Substitutions in a minibinder against a Streptomyces protein

The target is the CATRA-Associated Small Protein domain-containing protein from Streptomyces.

Target sequence: MDLGEAPGSGPVDDDEWSQLRATAVAVMSELKLRELSAQRWSSAAGVLGRLADATASADLAVMTAVIDDLRLLTVIRVKHVDKQPAPREVQERLDVLIASLNARGREPRAAAGPPGGG

Starting binder sequence: GEEEEEEEEELEQEFIELMRILLRKLRRASKAPNPEERLRLVKEVTDFLREADEAFPPFPPNSPLSSKRERLKQMIRDLIRRIAEQQ

The predicted pose of the binder on its target:
Amino acid sequence: MDLGEAPGSGPVDDDEWSQLRATAVAVMSELKLRELSAQRWSSAAGVLGRLADATASADLAVMTAVIDDLRLLTVIRVKHVDKQPAPREVQERLDVLIASLNARGREPRAAAGPPGGG
Amino acid sequence: GEEEEEEEEELEQEFIELMRILLRKLRRASKAPNPEERLRLVKEVTDFLREADEAFPPFPPNSPLSSKRERLKQMIRDLIRRIAEQQ
């Protein structure tokens, strides 16, 4: 069976997922450098859990939503009265997720599972 | 001076981008099947919009982005109202 092509693995889908991974890595890398309120870091922990789920399932729609939520948390001019760097737990989650997304960037999404066929 | 004006324009553009993100989040919330989840998401956006308004200075009245900022805020308020009416 000569199937180098998998359903849903067209150039557009691979490009979109690759772009989302790169964007998520960029946003998380920026988040690591930011100081936010404790409340925003608590929200970030929840969003990072959703990011992990979206990465494992390769869910484009959920990843897009998660990236938007992370961008909201990294607002440059939002009030910084009680800002602090990322708690250790959050930094560890960011490091793990960044590494996971960089490793997955080397593998095509379609290659992760059997081809579904038409 | 000129440096101050450039920083204000960058802040205005950033606020506009944040409003766009809030609109996307609300559009997704309007499609959420769970009414409790919809309301929770609406509350999150409302709280964030309030925080953003407090964190960003008012745009000068003659800023080219002033009307765009107000239109985006009105679109957000309108969408929040529509989601509440879906309930």

All structures and effects of substitutions described here are computed predictions, not measurements.

1. The binder substitutions E14D, L18Q, I21T and A55L are together predicted to be strongly harmful. In the starting design, which serves as parent, L18 and I21 on helix 1 rest against target L72 and its neighbours. The candidate has no reliable pose, plausibly because polar glutamine and threonine cover this hydrophobic patch poorly.

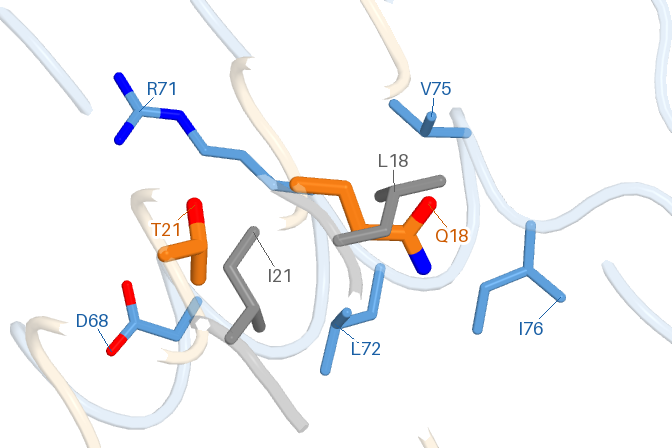
L18Q and I21T near target D68, R71, L72 and V75, with old side chains gray, new ones orange and target residues blue. Only one of the repeated predictions is pictured each time, with dashes for its possible hydrogen bonds; the text counts only contacts that most of the models share.

2. R24K with A55E is predicted to be deleterious. Lysine preserves the salt bridge to target D68, but on helix 2, alanine's packing against target V78 gives way to a glutamate that only grazes the surface. Losing that snug nonpolar contact may be the cost.

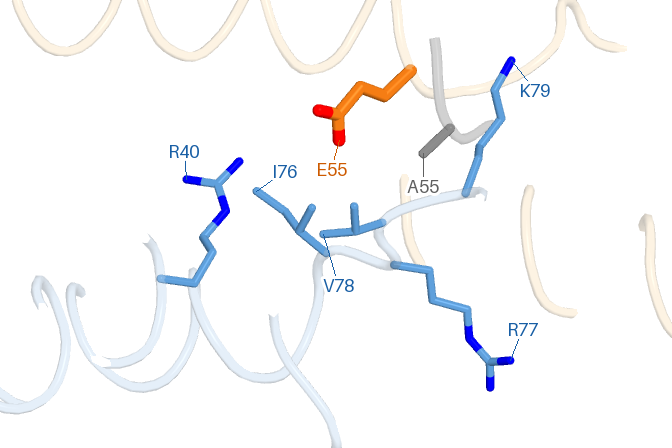
A55E beside target R40, R77, V78 and K79.

3. Combining K25G, R28Q and A55I is predicted to be very harmful. The parent's K25 and R28, on helix 1, form salt bridges with target D69 and D68 respectively. Both charges disappear, and glycine tends to weaken helices, which could explain why the binder can no longer be placed with confidence.

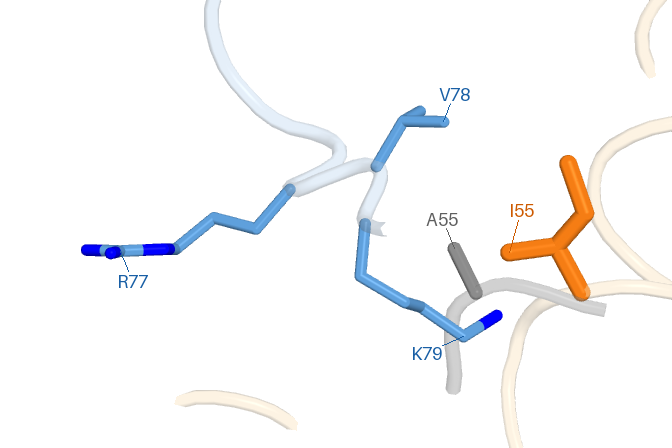
A55I near target R77, V78 and K79.

4. The pair R24Y and F48Y is predicted to be highly deleterious. No dependable pose emerges. Tyrosine cannot reproduce R24's salt bridge to target D68, and on helix 2 it adds a hydroxyl that may fit badly where F48 meets target R40 and L72.

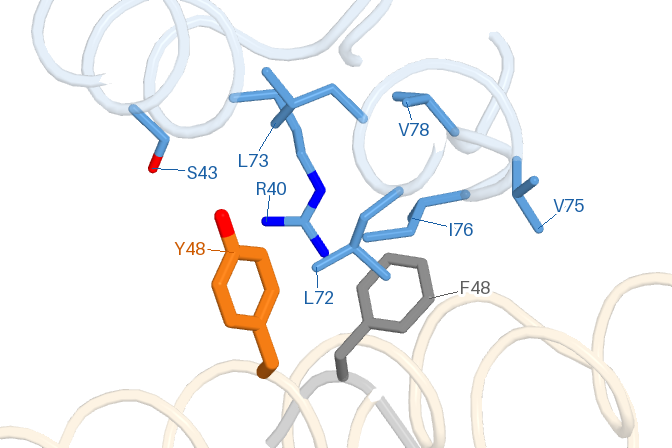
F48Y among target R40, L72, L73 and I76.

5. A candidate with K25E, R28Q, E54Y and F56Y is predicted to be severely harmful. Its placement is uncertain. Binder E54 and F56 have little contact to lose, so likelier causes are the neutralized charge opposite target D68 and the new acid facing target D69.

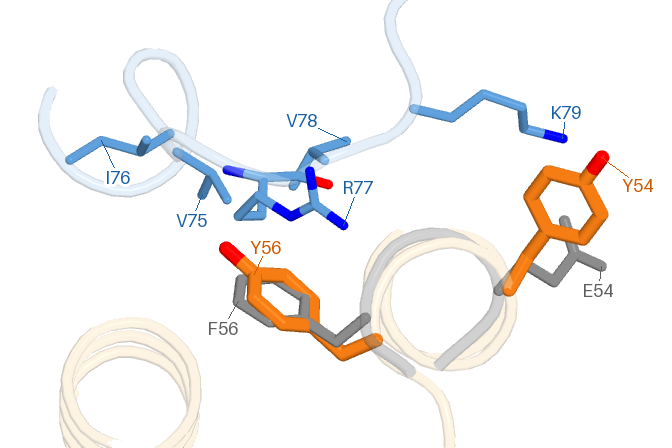
F56Y and E54Y laid onto the parent's pose, near target V75, R77 and K79.

6. E17Y with P60R is predicted to be beneficial. Binder E17, on helix 1, has no stable partner, whereas tyrosine lies against target R71 and hydrogen bonds to it. Loop position 60 makes no lasting contact before or after, so the tyrosine is the likelier contributor, though it is not tested alone. This candidate becomes the parent.

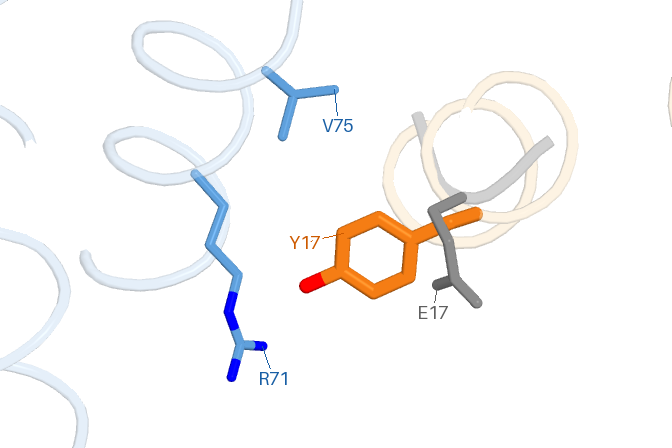
E17Y beside target R71 and V75.

7. Together, K25F, R28Q and E51A are predicted to be strongly deleterious. They remove the side chains that form salt bridges with target D69, D68 and R40 respectively. The candidate finds no convincing pose, again suggesting that complementary charges help position the binder.

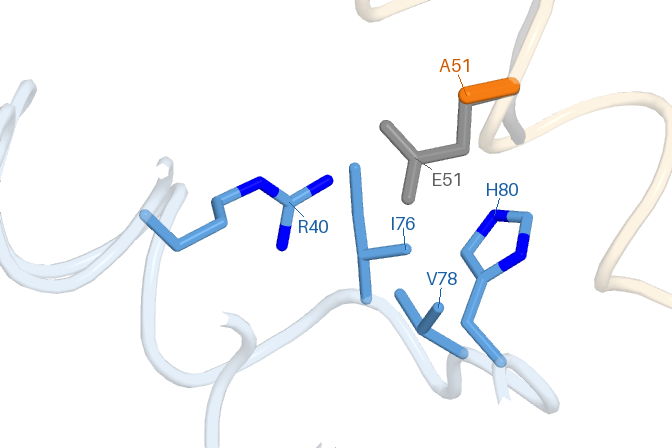
E51A laid onto the parent's pose, near target R40 and I76.

8. The set L11F, E14M, L22F and R28N is predicted to be very harmful. Binder E14 and R28 give up charges that pair with target R77 and D68, while bulkier rings replace the leucines touching target R77 and L72. Without a trustworthy pose, lost charge and crowding cannot be told apart.

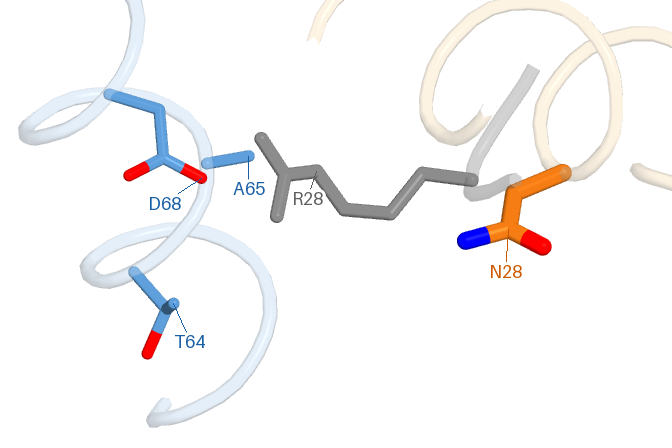
R28N near target T64, A65 and D68.

9. Introducing L18Y, R28A, F48R and E51I is predicted to be highly deleterious. The parent's F48 nestles against target R40, L72 and I76, so arginine would bring a charge into a largely oily site beside another positive residue. Binder R28's bridge to target D68 is also forfeited, and the pose is unresolved.

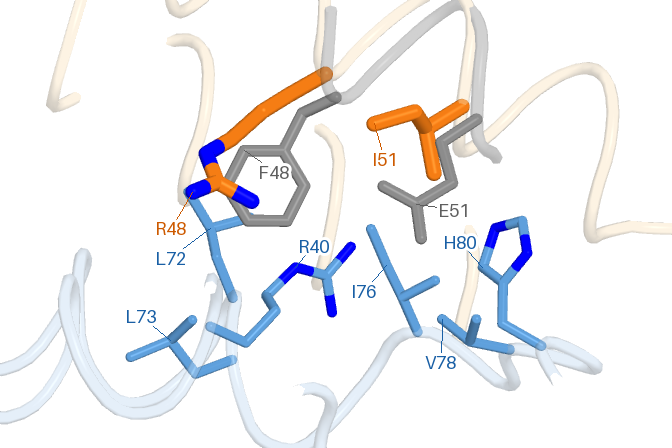
F48R and E51I laid onto the parent's pose, among target R40, L72 and I76.

10. R24Y, R28V and F48I are jointly predicted to be severely harmful. Both arginines that pair with target D68 are gone, and isoleucine may not fill the space the ring occupies against target L72 and I76. Either loss could account for the lack of a settled pose.

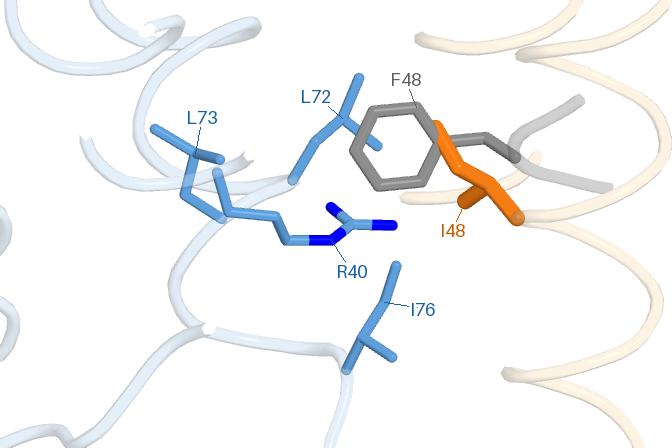
F48I near target R40, L72, L73 and I76.

11. Combining E10R, L18I and E51M is predicted to be helpful. I18 adds target L72 to leucine's contacts with target V75 and I76. M51 trades the salt bridge to target R40 for packing against it, and binder F48 and A52 gain contacts with target L73 and I76 respectively. Position 10 stays out of steady contact. Broader hydrophobic packing seems to outweigh the loss of that bridge and of Y17's hydrogen bond, and this candidate is the new parent.

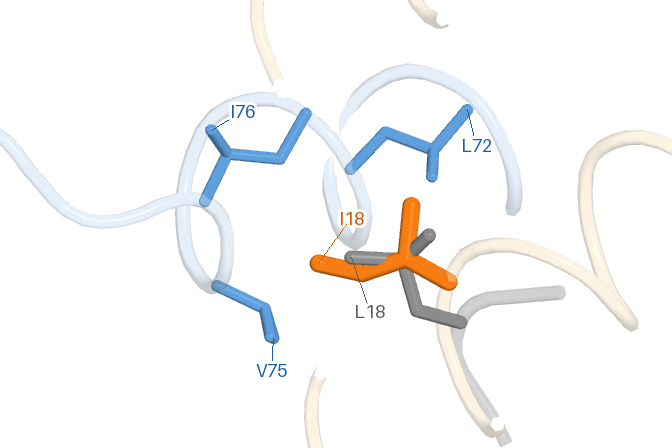
L18I beside target L72, V75 and I76.

12. A candidate with I18Y, F48Y, A55Y and F56Y is predicted to be strongly deleterious. Binder positions 18, 48 and 52 lose touch with target V75, L73 and I76 respectively. Y55 reaches target I76 and Y56 hydrogen bonds to the backbone of target V75, but these gains apparently cannot repay the disturbed packing.

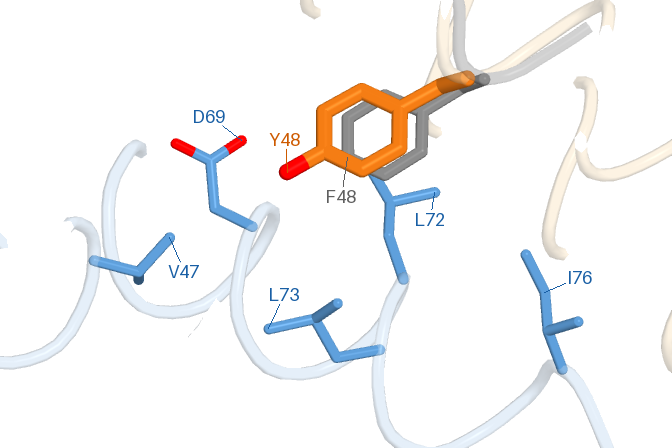
F48Y among target D69, L72, L73 and I76.

13. R24K with M51D is predicted to be very harmful. Lysine still pairs with target D68, but aspartate abandons methionine's contacts with target R40 and I76 for a salt bridge to target K79. The pose shifts, and binder I18 also leaves target I76. The new charge pair may draw the binder off its hydrophobic footing.

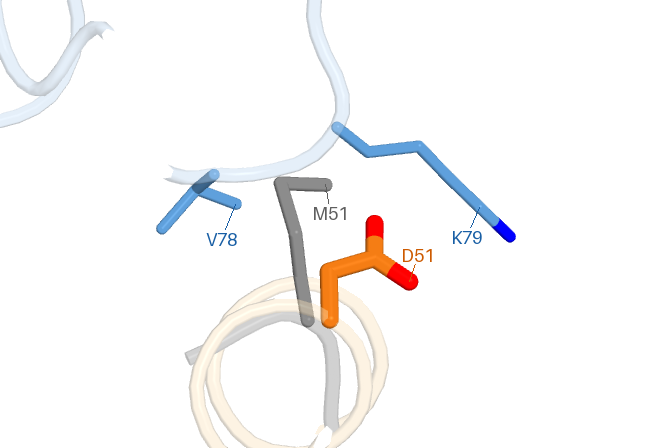
M51D near target V78 and K79, with the parent laid onto the new pose.

14. The pair L22F and F56Y is predicted to be harmful. Position 22 still touches target L72, and Y56, in a loop, gains hydrogen bonds to the backbone of target V75 and R77. Although binder A52 loses target I76, the contacts do not clearly explain the result.

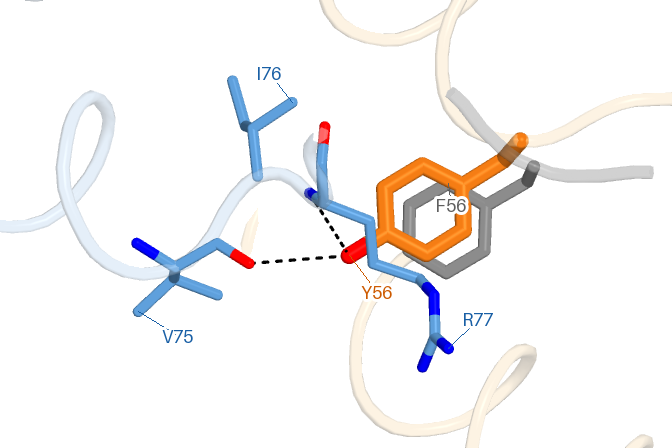
F56Y beside target V75, I76 and R77.

15. R24E with E54D is predicted to be deleterious. Reversing the charge at position 24 removes its salt bridge to target D68. Position 54 has no steady partner in either form, so the lost bridge is the probable cause.

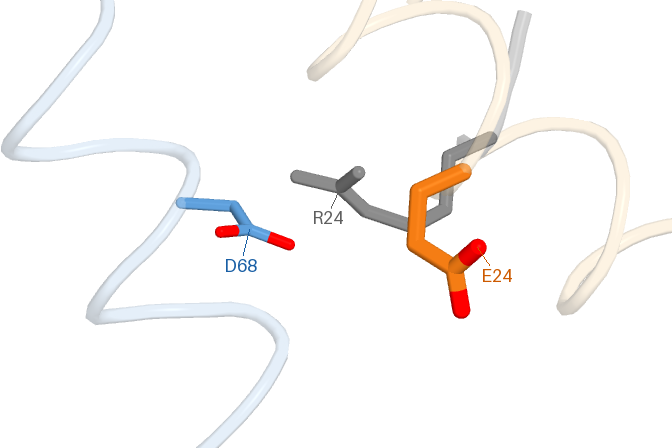
R24E near target D68.

16. Together, Y17E and F56E are predicted to be strongly harmful. The parent's rings lie against target V75 and R77 respectively, and with glutamates in their place no reliable pose appears. Earlier parents dock with E17, so F56E or the combination may matter more than that reversion alone.

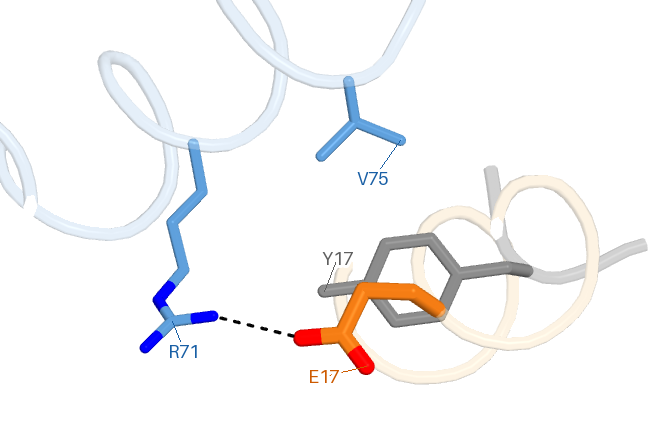
Y17E beside target R71 and V75.

17. The set L11Y, I21L, A52Q and A55L is predicted to be highly deleterious. The binder's small A52 and A55 sit against target I76 and R77, where longer side chains might push helix 2 away. The pose is too uncertain to confirm this or to single out a substitution.

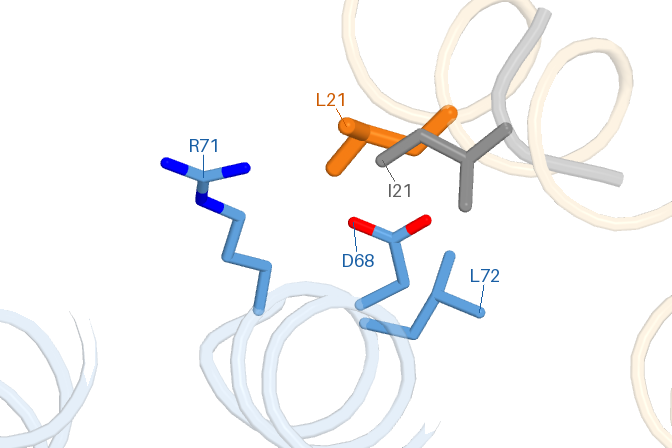
I21L near target D68, R71 and L72.

18. Introducing E7Y, E12I, I21L and Q74R is predicted to be beneficial. L21 keeps isoleucine's contact with target L72 and exchanges target D68 for R71. Binder R28 gains packing against target D68, while I18 loses target L72. The other substitutions make no steady contact, though they leave the binder less negative and may contribute indirectly. I21L is evidently tolerated here, which points to its companions as the trouble in candidate 17. All four substitutions are kept.

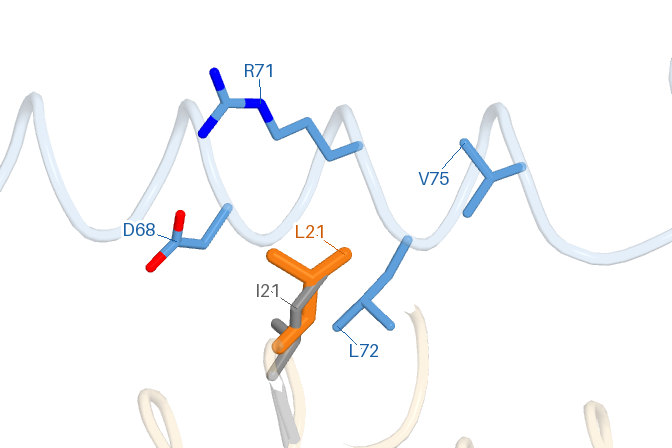
I21L among target D68, R71, L72 and V75.

Candidate 18 is the best design overall and is predicted to be far better than the start. It carries E7Y, E10R, E12I, E17Y, L18I, I21L, E51M, P60R and Q74R, and its interface is modelled with confidence.

Final binder sequence: GEEEEEYEERLIQEFIYIMRLLLRKLRRASKAPNPEERLRLVKEVTDFLRMADEAFPPFRPNSPLSSKRERLKRMIRDLIRRIAEQQ

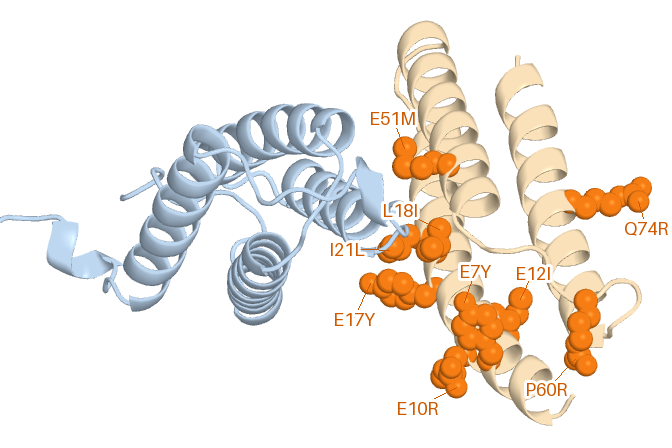
The whole final complex, with the target pale blue, the binder pale orange and side chains that differ from the start as orange spheres.

Against this target, the predictions favor a close-fitting hydrophobic surface over target L72, L73, V75 and I76. On binder helix 1, that means tyrosine at 17 and aliphatic side chains at 18, 21 and 22. On helix 2, it means phenylalanine at 48, methionine at 51 and alanines at 52 and 55, the latter reaching target R77. Around this patch they favor complementary charges: binder R24 and R28 for target D68, binder K25 for target D69, and binder E14 for target R77.

The predictions disfavor removing or reversing those positive charges, putting polar or charged groups into the hydrophobic patch, enlarging the alanines, and replacing binder F56. An extra hydrogen bond or salt bridge does not appear to be worth lost packing. Because every candidate changes several residues at once, these preferences are inferred from combinations.